# Nanobody design against a Chondrichthyes fibronectin type-III domain-containing protein

Target sequence: HCYLTRLLFLHPEPPDTPTNVQLSVTSSTSLTVTFEEPLCVNSAIVTRYKVEWSCHKDFTPLCGVIIMHNLSTLNCPITGLLTGKEYYIRVSAANMKGWGAPQASTPPFAAPSSE

Starting nanobody, numbered sequentially along the chain: QVQLQESGGGLVAAGGSLRLSCAASGNTSNIGVMGWYRQAPGKERELVASIRRDGGANYADSVKGRFTISRDNAKNTVYLAMASLKPEDTAVYYCAAKDYDKDYEYMFFGDGFEYWGQGTQVTVSS

The predicted pose of the binder on its target:
């Protein structure tokens, strides 16, 4: 679908960004990110997703990383967070060629809350 | 759920050694990654070291080569062996843990652990 030139040459590259990356508050100490597959996997199957979170919009430093190995549900809870603290989240996909570029969530940040 | 209790802190001269222990109790059958954090007065809490159930360890750059994290899965206990201690290592040290999930691989540098101990003071005199 994505690149006629790549299909013709069978030239794998890391995947495009995940799509529809949505961030929601799921408890007073947790957020959840949901997302969908990249539009282009670039001639190799996606094998993993990476969810990164930070208190800083430039993701420097990171607070944590979750690597997801089971791809049947593209839903990632992020627990152990501080109530009222704002966190930025982004998601990347990987294939045999490595990690693709991250996609920031929508909304770009959220804070866990009891409501 | 899981309760964590640290021990082994205290006062030590620069260049000295300490060994911290953290025992887990309660529903300990599903403990995944465990780690040690520290917080000096006026500073943010920082990861010192973490260790996965399979023994894979990760260290902050400031402690590599001086500190060793280990765990005894039969005792649900994690240890931090600290050598060549410096005054900059003075802090309250906290044990932390997260439940295991076979589908997720966790790496924490800040917020993310679910269970925390009360902390143990380490003071390194110059």
């Amino acid at each position: 679908h994505c690149y006629l030139t790549r299909l013709l040459f069978l030239h794998p590259e890391p995947p495009d960004t995940p799509t529809n990356v949505q961030l929601s508050v799921t408890s007073s100490t947790s957020l959840t990110v949901t997302f969908e597959e990249p539009l282009c996997v670039n001639s190799a199957i996606v094998t993993r997703y990476k969810v990164e979170w930070s208190c800083h919009k430039d993701f420097t430093p990171l607070c944590g990383v979750i690597i997801m190995h089971n791809l049947s549900t593209l839903n990632c809870p992020i627990t152990g967070l501080l109530t009222g603290k704002e966190y930025y989240i982004r998601v990347s996909a990987a294939n045999m060629k490595g990690w693709g570029a991250p996609q920031a969530s929508t909304p770009p940040f959220a804070a866990p809350s009891s409501e | 759920q899981v309760q964590l209790q640290e021990s082994g802190g205290g006062l030590v001269a620069a260049g000295g050694s300490l060994r911290l222990s953290c025992a887990a109790s309660g529903n300990t059958s599903n403990i995944g990654v465990m780690g040690w954090y520290r917080q000096a007065p006026g500073k943010e809490r920082e990861l010192v070291a973490s260790i996965r159930r399979d023994g894979g360890a990760n260290y902050a750059d400031s402690v590599k080569g001086r500190f060793t994290i280990s765990r005894d899965n039969a005792k649900n206990t994690v240890y931090l062996a600290m050598a060549s201690l410096k005054p900059e290592d003075t802090a309250v040290y906290y044990c932390a843990a997260k439940d295991y999930d076979k589908d997720y691989e966790y790496m924490f540098f800040g917020d993310g652990f679910e269970y925390w101990g009360q902390g143990t003071q380490v003071t390194v005199s110059s």

All structures and binding outcomes here come from computation, not measurement.

## The CDR3 loop and the target strands

The first design combines K98T, Y106L and D111V in the nanobody's CDR3. Originally, K98 hydrogen-bonds to target T79 and Y106 rests against I66. D111 forms a salt bridge with target K85, hydrogen-bonds to W53 and Y87, and contacts L82. Predicted affinity is far lower, and the binder cannot be placed reliably. Valine cannot keep the salt bridge, but any of the substitutions could be responsible.

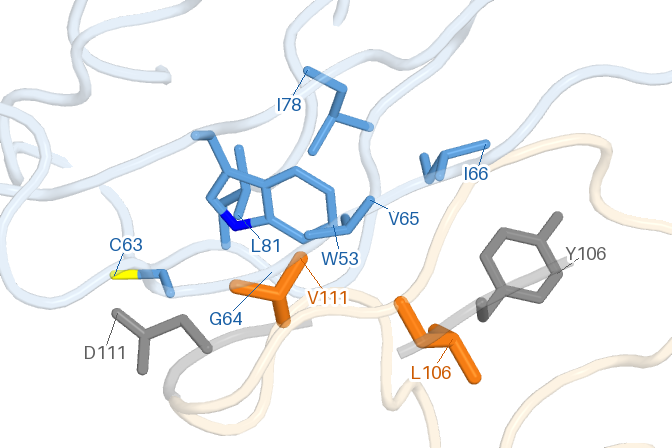
D111V and Y106L overlaid on the earlier pose near target W53, V65 and I66, with old side chains gray, new ones orange and target residues blue. In every panel, a dashed line is a polar contact in that particular model; a bond that most other predictions lack is treated as absent in the text.

Again from the start come Y104F, M107H and F108I. Y104 lies against target I66 and M68 and hydrogen-bonds to the N75 backbone, M107 pairs its backbone with V65 and leans on it, and F108 contacts W53. Predicted affinity is higher, making this the best design so far. F104 loses the hydrogen bond but adds target C76 and P77, H107 keeps only the backbone pairing, and I108 grazes C63 and G64. Broader nonpolar contact at 104 may help, though its share is unknown.

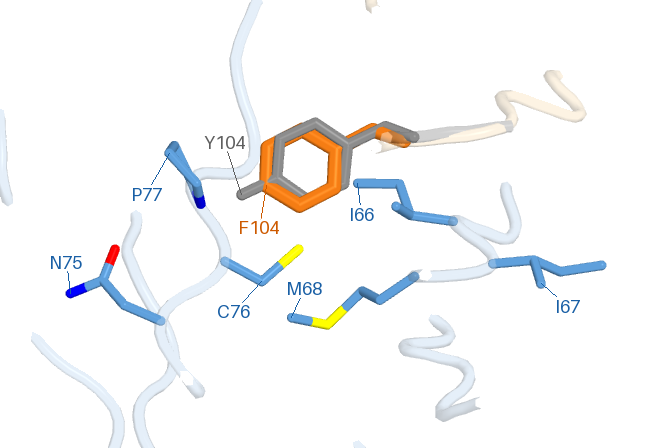
Y104F among target I66, M68, N75, C76 and P77.

## Around target T79 and G80

On that background, K98N alone replaces the lysine that hydrogen-bonds to target T79. The result is lower predicted affinity. N98 makes no lasting contact, so the shorter side chain may cost a bond that is useful in this setting.

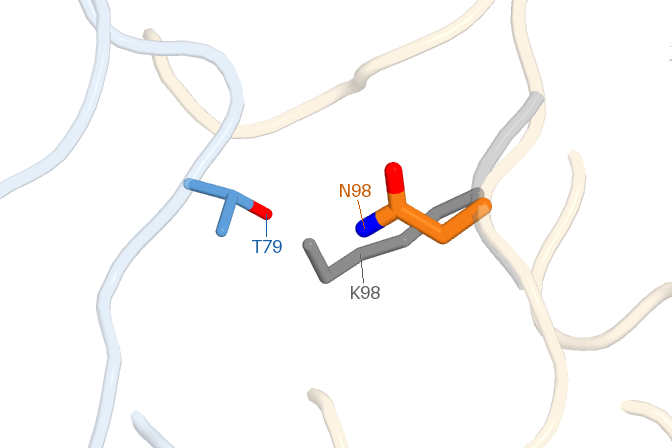
K98N beside target T79.

Next are K98L, D103A and E114H. K98 and E114 both hydrogen-bond to target T79, while D103 pairs its backbone with H69 and hydrogen-bonds to N70. Predicted affinity drops sharply, and no trustworthy pose emerges. Changing polar contacts at both ends of the loop at once may be too much.

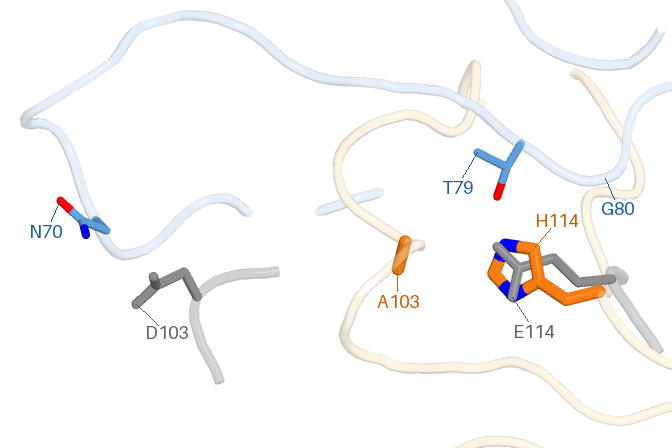
D103A and E114H overlaid on the earlier pose, with target N70, T79 and G80.

The following design carries F104Y, F113L and E114P. F104 covers target I66, M68, C76 and P77, F113 brushes G80, and E114 touches and hydrogen-bonds to T79. This time predicted affinity is higher, and it becomes the best design so far.

Y104 keeps the wider contact and regains the bond to the target's N75 backbone. L113 skims T79 and G80, and P114 settles against both. The binder's framework R45 now contacts target L82, which D111 gives up. Proline may steady the loop's base and the tyrosine hydroxyl may help, but neither is tested alone here.

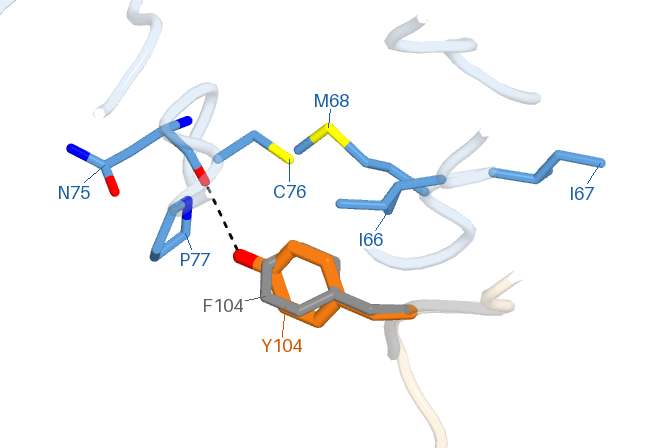
F104Y with target I66, M68, N75, C76 and P77.

P114L then exchanges the proline lying against target T79 and G80. Predicted affinity is much lower, and L114 has no consistent contact. Since leucine is also nonpolar, proline's compact ring or its restraint on the backbone is probably what counts.

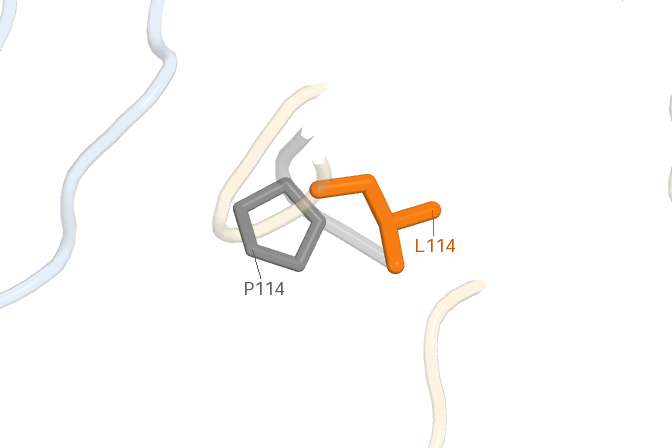
P114L, with the old binder overlaid on the new pose and no target residue close enough to draw.

## Along target L62 to N70

D103E, Y104S and Y106H alter the residues holding target H69 and N70, the patch from I66 to P77, and I66, respectively. Predicted affinity falls a long way. The pose shifts, E103 and S104 lose their hold, and H106 only grazes I66. Binder R45, E105 and P114 also lose contacts. Serine probably cannot cover a surface that suits an aromatic ring, although the other substitutions may contribute.

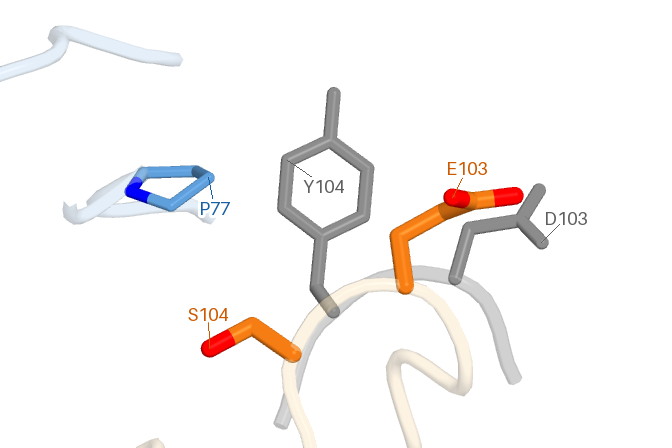
Y104S and D103E near target P77, with the old binder overlaid on the new pose.

Another design brings D103G, Y104R and G110S. D103 grips target H69 and N70, Y104 spans I66 to P77, and G110 pairs with the C63 backbone. Far lower predicted affinity follows. Backbone bonds survive at each position, but G103 has no side chain for N70, and R104 misses C76 and P77. Binder R45 and P114 slip from target L82 and T79. Backbone pairing alone appears insufficient.

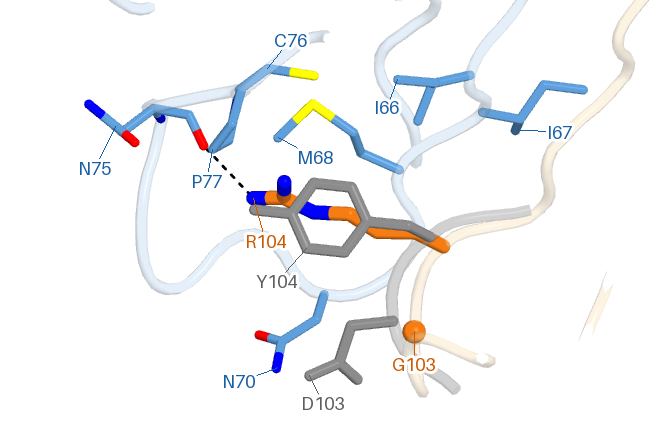
Y104R and D103G with target I66, M68, N70, C76 and P77.

D103K, Y106Q and F109Y come next. D103 bonds to target H69 and N70, Y106 touches I66, and F109 lies over L62, C63 and G64 while pairing with the C63 backbone. Predicted affinity is much lower, with no dependable placement. The charge reversal at 103 and the lost ring at 106 are both plausible causes.

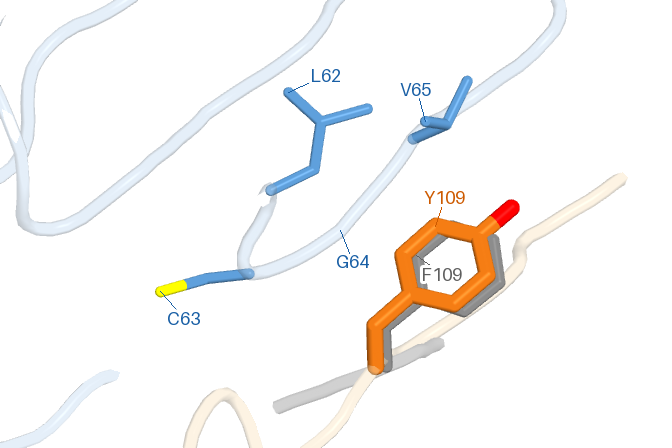
F109Y near target L62, C63, G64 and V65.

K98N, I108Y and F109P change the hydrogen-bond partner of target T79, an isoleucine that now rests on W53, and the ring over L62 to G64. Predicted affinity is far lower. N98 makes no stable contact, Y108 moves onto target L62, C63 and V65, and P109 only skims C63 and G64. Binder Y106 and H107 gain contacts, while R45, E105 and D111 lose some. Proline lacks an amide hydrogen, so it may disrupt the strand pairing and force this rearrangement.

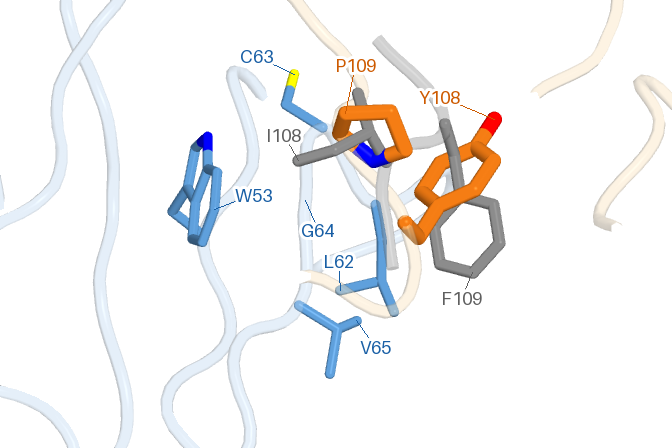
I108Y and F109P with target W53 and L62 to V65.

## The loop base facing target T79

K98S, on its own, replaces the lysine bonded to target T79. Predicted affinity is much lower. S98 does not engage the target, and binder P114 loses its contact with T79, suggesting that position 98 helps shape the loop's base.

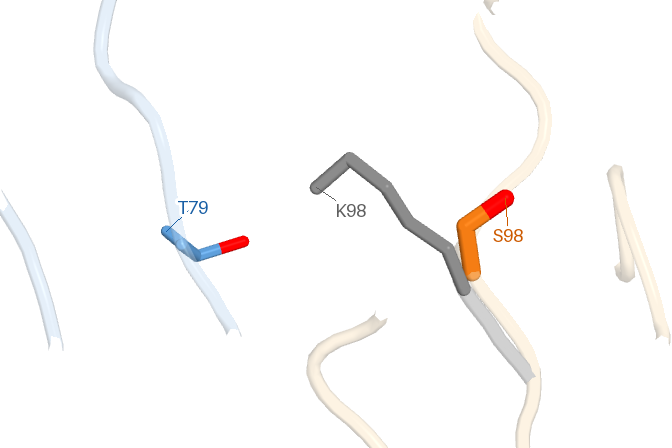
K98S beside target T79.

K98N replaces that same lysine, now in the design carrying Y104, L113 and P114. Predicted affinity is higher, giving a new best design so far. N98 still has no steady partner, so the contacts don't explain the gain. Unlike with serine, P114 stays against target T79. Because K98N lowered predicted affinity earlier, its effect seems to depend on the surrounding loop.

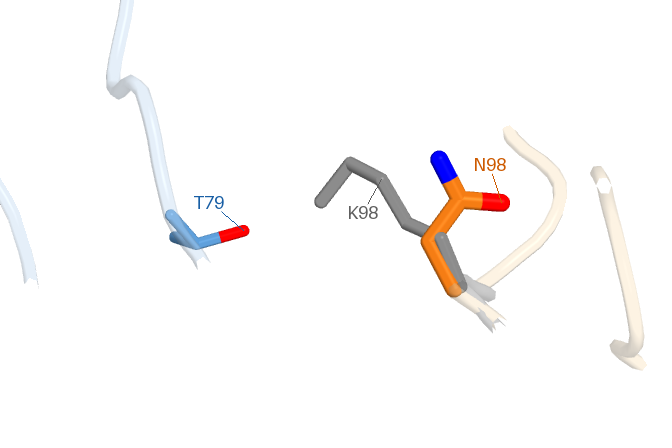
K98N beside target T79.

## Side chains along the paired strand

With N98 carried forward, F109Y adds a hydroxyl to the ring covering target L62, C63 and G64. Predicted affinity is essentially unchanged, and phenylalanine stays. Y109 keeps L62, C63 and the backbone bond, though not G64. That tolerance points to D103K or Y106Q in the earlier combination, although the background differs.

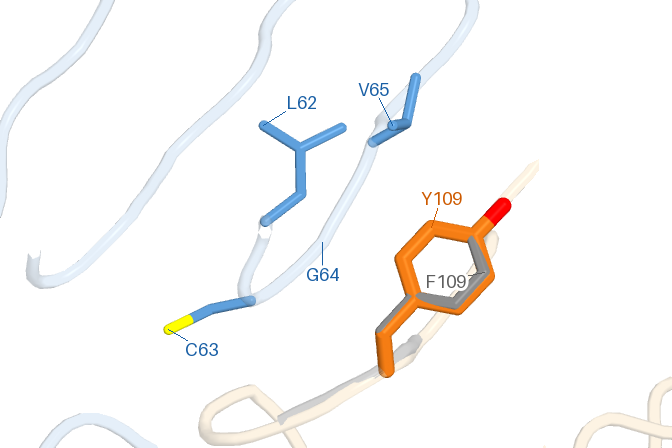
F109Y over target L62, C63, G64 and V65.

D103E, Y104I and L113I are then combined. D103 holds target H69 and N70, Y104 contacts I66 and P77 and bonds to the N75 backbone, and L113 brushes T79 and G80. Predicted affinity drops steeply, leaving no credible pose. Glutamate may be too long, or isoleucine a poor stand-in for the ring; the effects cannot be separated.

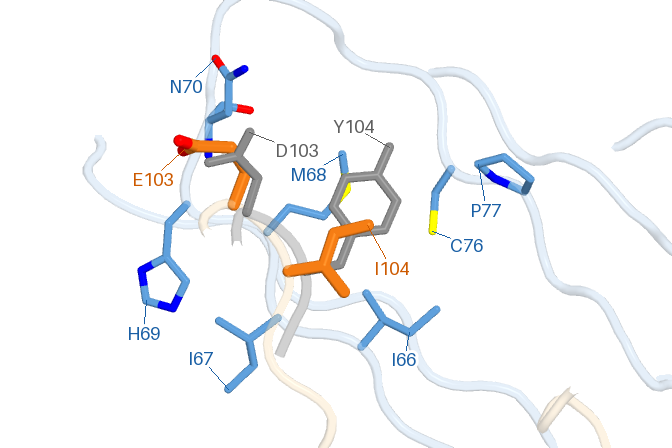
D103E and Y104I near target I66, H69, N70 and P77.

D103T, Y106L and H107L replace the aspartate bonded to target H69 and N70, the tyrosine against I66, and the histidine paired with V65. The outcome is far lower predicted affinity. T103 still touches N70 but loses that hydrogen bond, L106 keeps I66, and L107 adds nonpolar contact with V65 and I67. Binder F109 and P114 lose target G64 and G80. The added contact apparently does not offset the losses.

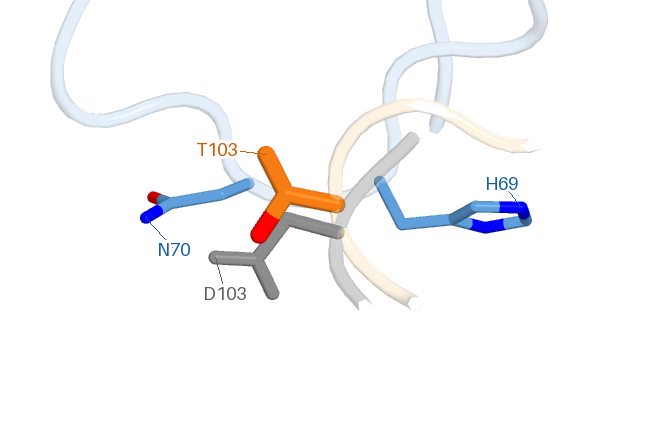
D103T beside target H69 and N70.

## The whole interface

The best design overall carries K98N, M107H, F108I, F113L and E114P, with a confidently modelled interface and far higher predicted affinity than the start.

Final sequence: QVQLQESGGGLVAAGGSLRLSCAASGNTSNIGVMGWYRQAPGKERELVASIRRDGGANYADSVKGRFTISRDNAKNTVYLAMASLKPEDTAVYYCAANDYDKDYEYHIFGDGLPYWGQGTQVTVSS

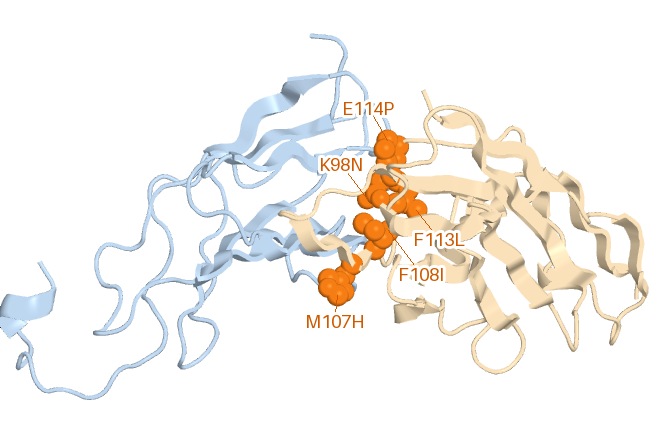
The final complex, with the target pale blue, the binder pale orange and side chains that differ from the start as orange spheres.

The predictions favor a CDR3 that pairs like an extra strand with the target, through backbone bonds from binder 103, 105, 107, 109 and 110 to target H69, I67, V65 and C63. Along it, they favor aspartate at 103 for target N70, and aromatic rings at 104 for I66 and P77, at 106 for I66, and at 109 for L62 to G64, where phenylalanine or tyrosine serves. Binder I108 covers target W53, and D111 supplies an acid for K85 and Y87. At the base, proline at 114 fits target T79 and G80, supported by G112 and framework R45, and asparagine at 98 is preferred in that setting.

They disfavor leucine at 114 and serine at 98, each tested alone. Replacing D103, Y106 or D111, removing the ring at 104, or putting proline at 109 also goes with much lower predicted affinity, but only in combinations, so those warnings are less certain.